# Substitutions in a minibinder against a phosphoric monoester hydrolase

The target is a phosphoric monoester hydrolase from Mesangiospermae.

Target sequence: MDRSDDLYKERMAVLLKAVYATKYVKDDNVPSQIEEGLYLGSVGAANNKTLLKSLNITHILTVASSLPPAHPNDFTYKIVDIPDRKEVNIAQFFDDCFNFINDATKTGAVLVHCFVGRSRSVTIVVAYLMKKHRMSASEALSLVKSKRSVAAPNSGFMLQLHNYEKCFSGISSFI

Starting binder sequence: MTKEEIVAEVLKQAEEGKAGKSDLYGDLLQEIFNDPEILEEFRRQLRKQFSKKDTEKLVELFRKALQ

The two are predicted to dock like this:
């Protein structure tokens, strides 16, 4: 058993994550406004308490593995603990995240973020816009990209968004 | 703060996933790279768990993150 090798890899990954977090805190710390009450960003934006307070953000939706709340006494958190991998079933969280975002925007604003603000959090926001506004996956992603140009869900998440689109295309004929 | 305390706090913040939580983390990390004695303590703590090669790689990545 190579437990020392596993501990080595875990410790290295923690320190590499800290390195990248420092860069986002410095260079990517302003969330992108997607629509009234809905913001999207990286771990850098999630750490920027003063700015988040000034935007009336009261809720933070974290879509990232092993990323605890930076300000647990200041905001209401929901954590979706997943990695940015194409094999991950992110769609299972779409409804719970929809409810969290929808509830938060009734009384304040919400930041949806992951580590980079490129894939996991973007996927959740796109799914929200698709359900709330009856948009296609392509339309919702185009809107998000117009506000945050780096937005680019991984290929597995894109497939899940396209599949989610089917939930809306046939339902209107029955209801 | 002593050099040992500065390095310990930076590594603690990193391990807890709180890097960049406050100005204190950034200030302490900057002190590490401004003072050769504190930088050597940073290397010593990393060397407890990493090879010499990987330690220097981490040191350079932290340095670049400050730029």
């Amino acid at each position: 058993m190579d437990r020392s090798d596993d501990l080595y890899k875990e410790r290295m990954a923690v320190l590499l994550k800290a390195v990248y977090a420092t860069k986002y805190v410095k260079d990517d710390n302003v969330p992108s406004q997607i629509e009234e009450g809905l913001y999207l960003g990286s771990v850098g934006a999630a750490n920027n308490k003063t700015l988040l307070k000034s935007l009336n953000i009261t809720h933070i939706l974290t879509v990232a593995s092993s990323l605890p709340p930076a300000h647990p006494n200041d905001f209401t958190y929901k954590i979706v603990d997943i990695p940015d991998r194409k094999e991950v079933n992110i769609a299972q969280f779409f409804d719970d995240c929809f409810n969290f975002i929808n509830d938060a925007t009734k009384t304040g604003a919400v930041l949806v973020h992951c580590f980079v603000g490129r894939s996991r959090s973007v996927t959740i926001v796109v799914a929200y816009l698709m359900k709330k506004h009856r948009m296609s996956a392509s339309e919702a992603l185009s809107l998000v990209k117009s506000k945050r140009s780096v937005a680019a869900p991984n290929s597995g998440f894109m497939l899940q968004l396209h599949n989610y689109e089917k939930c809306f295309s046939g339902i209107s004929s029955f209801i | 703060m002593t050099k040992e305390e500065i390095v310990a706090e930076v590594l603690k913040q990193a391990e807890e996933g709180k890097a960049g939580k406050s100005d204190l983390y950034g200030d302490l990390l900057q002190e590490i790279f401004n003072d050769p004695e504190i930088l050597e303590e940073f290397r010593r703590q990393l060397r407890k768990q990493f090879s010499k090669k990987d330690t220097e790689k981490l040191v350079e990545l932290f340095r670049k993150a400050l730029q």

All structures and effects on binding described here are computed, not measured.

## 1. G17Q/S51Q/A65F

G17Q/S51Q/A65F comes out far behind the starting design in the prediction. Binder Ala65, in helix 4, originally rests against target Thr22, while in the binder's loops Ser51 grazes target Tyr8 and Gly17 has no lasting contact. The variant cannot be placed reliably on the target, and no single substitution can be blamed.

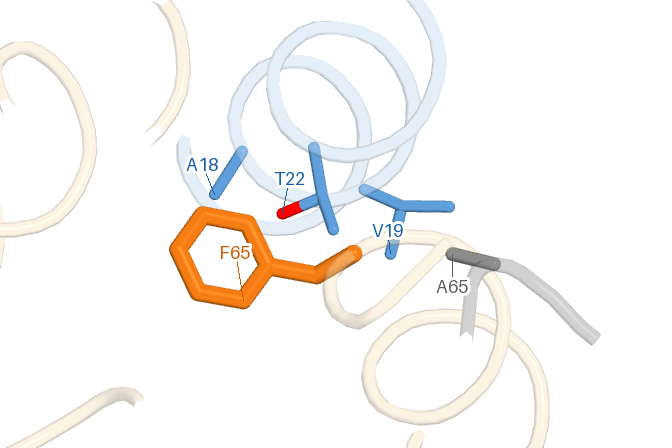
A65F is overlaid on the earlier pose near target Ala18, Val19 and Thr22, with the old side chain gray, the new one orange and target residues blue. The close-ups each come from a single predicted structure, whose polar contacts are dashed; some don't hold up in repeat predictions, and the text doesn't count them.

## 2. L61M

L61M falls far behind the starting design. Leu61, in binder helix 4, lies against target Val19, and with methionine no dependable binding mode emerges. Both side chains are hydrophobic, so leucine's shape may matter.

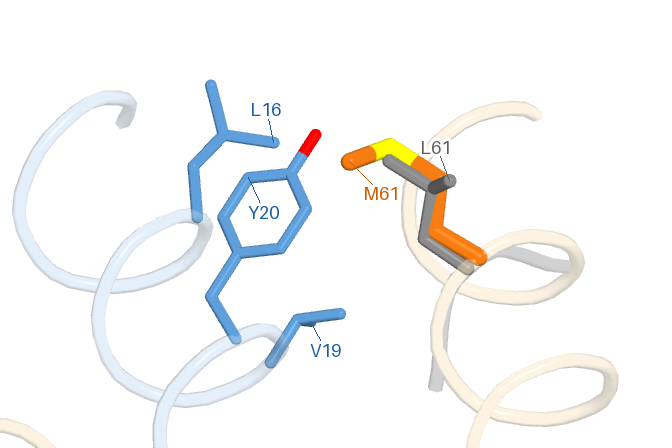
L61M is shown on the earlier pose with target Leu16, Val19 and Tyr20.

## 3. E16A

The prediction puts E16A far behind the starting design. Glu16, in binder helix 1, only brushes target Pro68, yet the variant's placement becomes uncertain. The contacts do not explain this loss.

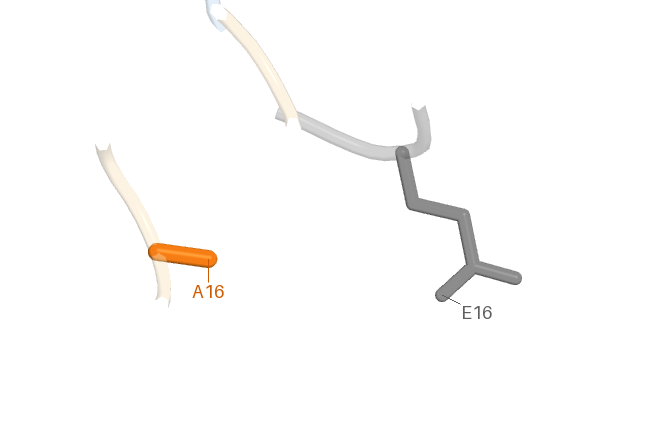
E16A appears on the earlier pose, with no target residue near enough to draw.

## 4. F50H

With F50H, the binder drops far behind the starting design. Its loop residue Phe50 nestles among target Tyr8, Arg11, Met12 and Leu15, whereas the histidine variant has no reliable placement. A smaller, more polar ring probably suits this largely hydrophobic patch poorly.

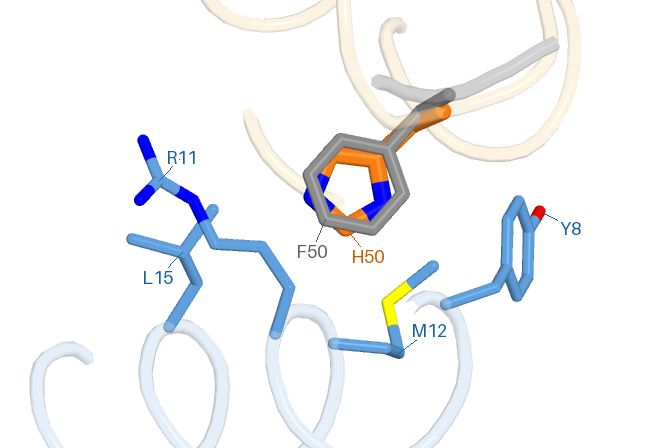
F50H is overlaid on the earlier pose among target Tyr8, Arg11, Met12 and Leu15.

## 5. L29F/D54S/L61R

L29F/D54S/L61R ends far behind the starting design. Beforehand, binder Leu29 in helix 2 grazes target Thr22, and binder Asp54 in helix 4 hydrogen-bonds to target Tyr8 and touches Met12. The variant yields no trustworthy complex. Shortening Asp54 could contribute, as could replacing binder Leu61 with a charge beside target Val19.

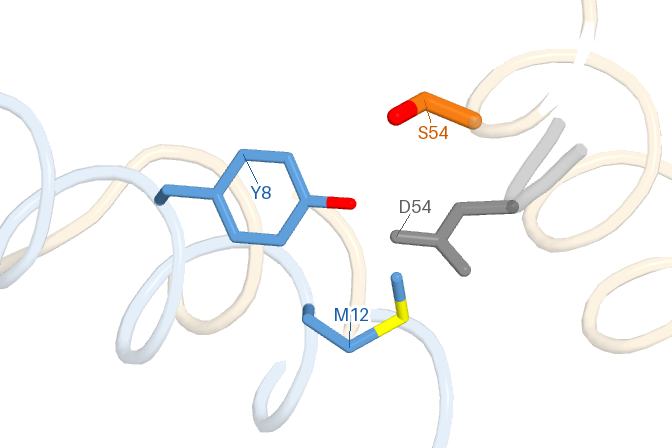
D54S is shown on the earlier pose beside target Tyr8 and Met12.

## 6. E15K/A19M/F50L

The E15K/A19M/F50L variant comes out far behind the starting design. Binder Glu15, in helix 1, originally forms a salt bridge with target Arg11, and binder loop residue Ala19 meets target Ala18. The new contacts are uncertain. Charge reversal, added bulk at position 19 and loss of the Phe50 ring are all plausible causes.

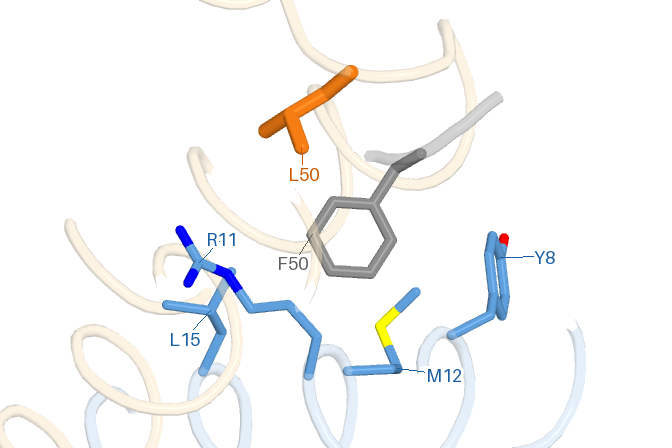
F50L appears on the earlier pose with target Tyr8, Arg11, Met12 and Leu15.

## 7. F50Y/L61I/Q67G

F50Y/L61I/Q67G lands far behind the starting design. It adds a hydroxyl to binder Phe50, moves the side-chain branch facing target Val19, and replaces the binder's terminal Gln67, which has a backbone hydrogen bond with target Lys26. No convincing arrangement results, and the effects cannot be separated.

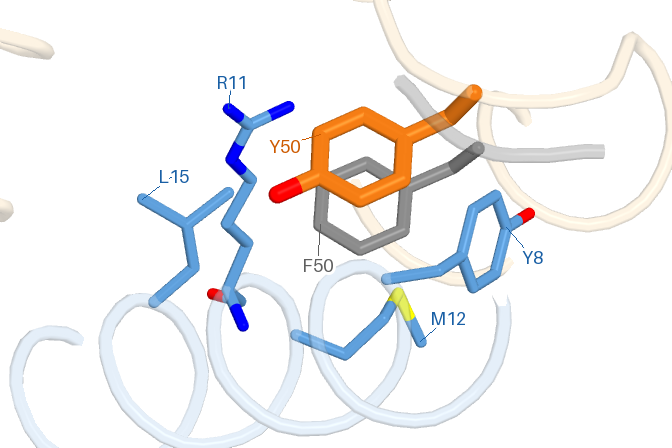
F50Y is shown with target Tyr8, Arg11, Met12 and Leu15.

## 8. A19N

A19N leaves the binder far behind the starting design. Binder Ala19 sits against target Ala18, and with asparagine the binding mode is unresolved. This small nonpolar contact may not accommodate a larger side chain.

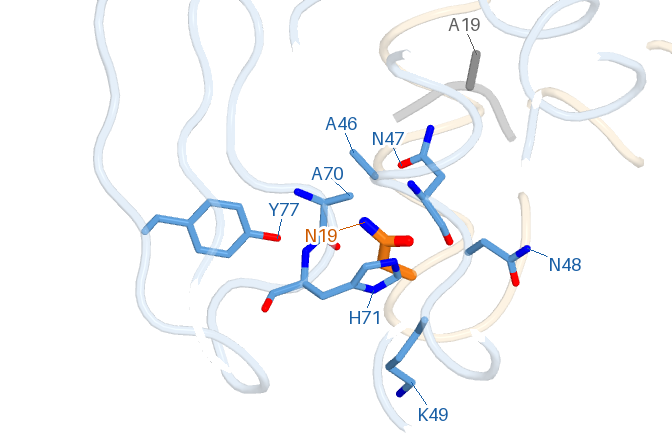
A19N is overlaid on the earlier pose with target Ala46, Asn47, Asn48, Lys49, Ala70, His71 and Tyr77.

## 9. D23E

D23E comes out ahead of the starting design and becomes the best design so far. Asp23, in binder helix 2, has no lasting contact. Glu23 reaches target Asp84 and Cys114, hydrogen-bonds to the target backbone from Phe115 through Ser119, and forms a salt bridge with Arg120. Elsewhere, binder Gln30 now meets target Phe115, and binder Ser51 hydrogen-bonds to target Tyr8.

Target Cys114 through Arg120 matches the classic phosphate-binding loop of cysteine-dependent phosphatases. Glutamate's extra methylene probably lets its carboxylate reach backbone amides that are well arranged to hold an anion.

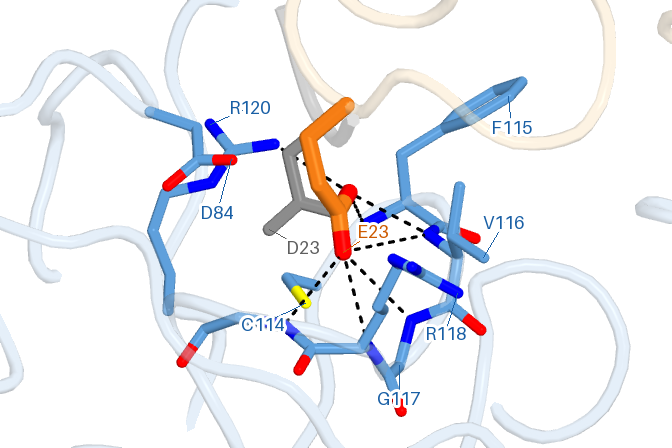
D23E is shown with the old binder on the new pose, beside target Asp84 and Cys114 through Arg120.

## 10. G20I/Q30Y/D54N

Adding G20I/Q30Y/D54N puts the binder far behind the D23E design. There, binder loop residue Gly20 skims target Ala21, Val25 and Val116, binder Gln30 meets target Phe115, and binder Asp54 hydrogen-bonds to target Tyr8. The variant has no reliable placement, possibly because the loop needs glycine's small size or flexibility, though the other substitutions could be responsible.

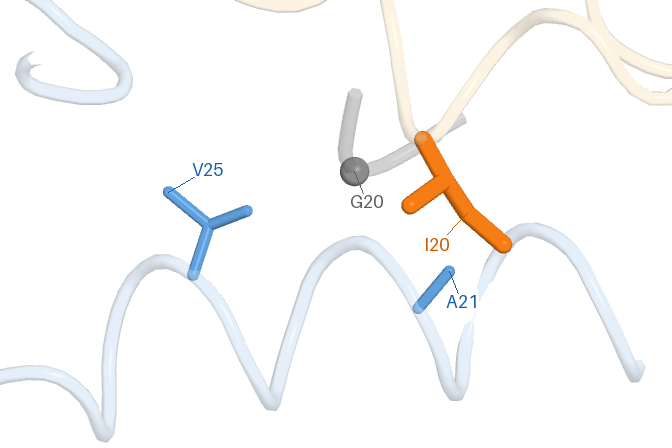
G20I appears on the earlier pose near target Ala21 and Val25.

## 11. Q30M/E31K/D35N

Q30M/E31K/D35N moves ahead of the D23E design, and all three substitutions are carried forward. In binder helix 2, Met30 keeps the contact with target Phe115 and adds Leu67, plausibly because methionine suits these nonpolar neighbors. Binder Lys31 settles against target Ser66, which Glu31 only brushes, and binder Leu29 closes in on target Thr22. Binder loop position 35 has no persistent contact before or after. The gain belongs to the set as a whole.

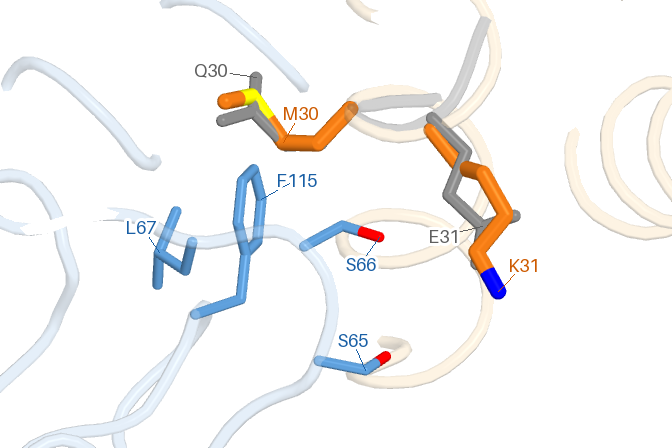
Q30M and E31K are shown with target Ser65, Ser66, Leu67 and Phe115.

## 12. E15K/Y25N/L66Y

In the prediction, E15K/Y25N/L66Y falls far behind the best design so far. Binder position 15 grazes target Val14 either way, but Asn25 in binder helix 2 loses Tyr25's hydrogen bond to target Thr22. Leu66, in binder helix 4, lies against target Thr22 and Phe115 and has a backbone hydrogen bond with Lys26, whereas Tyr66 merely brushes Lys26. The binder shifts, and its Glu23 loses contacts with target Asp84, Cys114 and the Phe115 backbone, which may account for much of the loss.

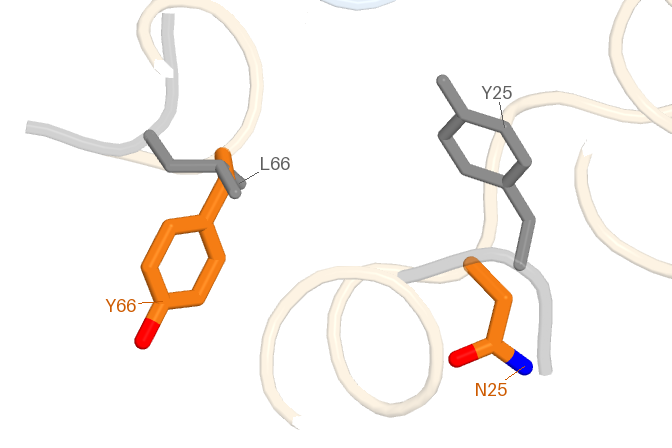
L66Y and Y25N are shown with the old binder on the new pose and no target residue near enough to draw.

## 13. E23F/L61E/F62T

E23F/L61E/F62T comes out far behind the best design so far. It removes the binder carboxylate held by the target's Cys114 loop, puts a charge beside target Val19, and takes the ring of binder Phe62, in helix 4, away from target Ala18 and Val19. No dependable complex emerges, and any of these changes could be the cause.

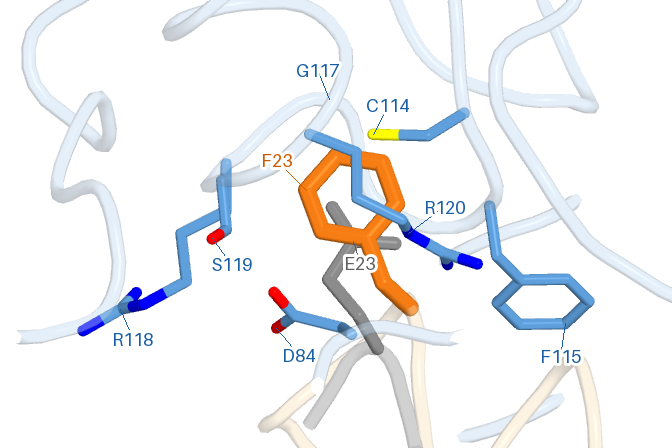
E23F is overlaid on the earlier pose with target Asp84, Cys114, Phe115 and Gly117 through Arg120.

## 14. K21I/L24D/Y25F

With K21I/L24D/Y25F, the variant pulls ahead of the best design so far and replaces it. Asp24, in binder helix 2, forms a salt bridge with target Arg85, which Leu24 only grazes. Binder loop position 21 skims target Val116 and Arg118 as before. Binder Phe25 gives up the hydrogen bond to target Thr22 and lightly touches Ala18 and Thr22. The salt bridge is the likeliest source of the gain, although it is not tested alone.

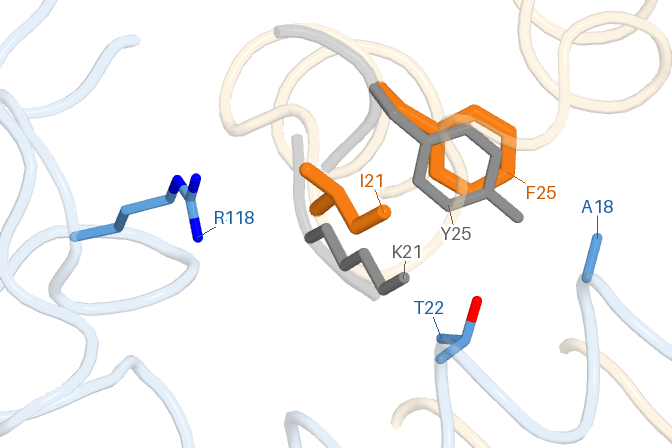
Y25F and K21I are shown with target Ala18, Thr22 and Arg118.

## 15. G20V/S22R/F62I

The prediction places G20V/S22R/F62I far behind the best design so far. Binder Val20 replaces glycine's faint contacts with firmer ones to target Ala21, Val43 and Asn47. Binder Arg22 loses serine's light touch on target Val116, and binder Ile62 meets target Leu15 and Val19 instead of Ala18 and Val19. The binder moves, and its Glu23 again loses contacts with target Asp84, Cys114 and the Phe115 backbone. The new contacts apparently cannot compensate.

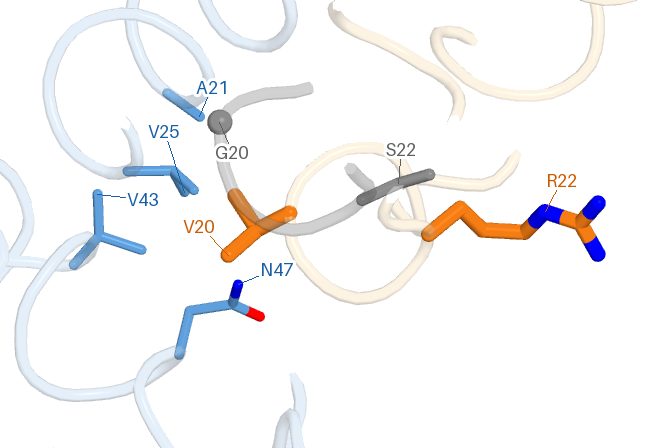
G20V and S22R are shown with the old binder on the new pose, near target Ala21, Val25, Val43 and Asn47.

## What the predictions favor

The best design overall is variant 14, which carries K21I/D23E/L24D/Y25F/Q30M/E31K/D35N and comes out far ahead of the starting design in the prediction.

Final binder sequence: MTKEEIVAEVLKQAEEGKAGISEDFGDLLMKIFNNPEILEEFRRQLRKQFSKKDTEKLVELFRKALQ

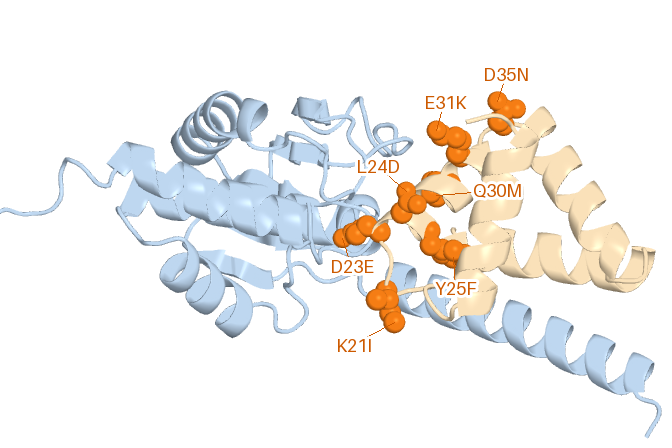
The final complex has the target pale blue, the binder pale orange and side chains that differ from the start as orange spheres.

Against the target's loops, the predictions favor acidic side chains on binder helix 2. The clearest case is glutamate rather than aspartate at position 23, reaching the target's Cys114 loop and Arg120. Binder Asp24 pairs with target Arg85, and the unchanged binder Asp27 with target Arg120. Nearby, binder Met30 covers target Leu67 and Phe115, and binder Lys31 meets target Ser66. Support for positions 24, 30 and 31 comes only from combined substitutions.

Along the target helix from Tyr8 to Lys26, the predictions favor keeping the binder's small Ala19, aromatic Phe50 and Phe62, hydrogen-bonding Asp54, and nonpolar Leu29, Leu58, Leu61, Ala65 and Leu66. They disfavor polar replacements at binder positions 19 and 50, and even the mild L61M and E16A, although these are tested only in the starting design. Combinations that enlarge binder Gly20 or displace Glu23 also fall far behind, even when they add contacts elsewhere.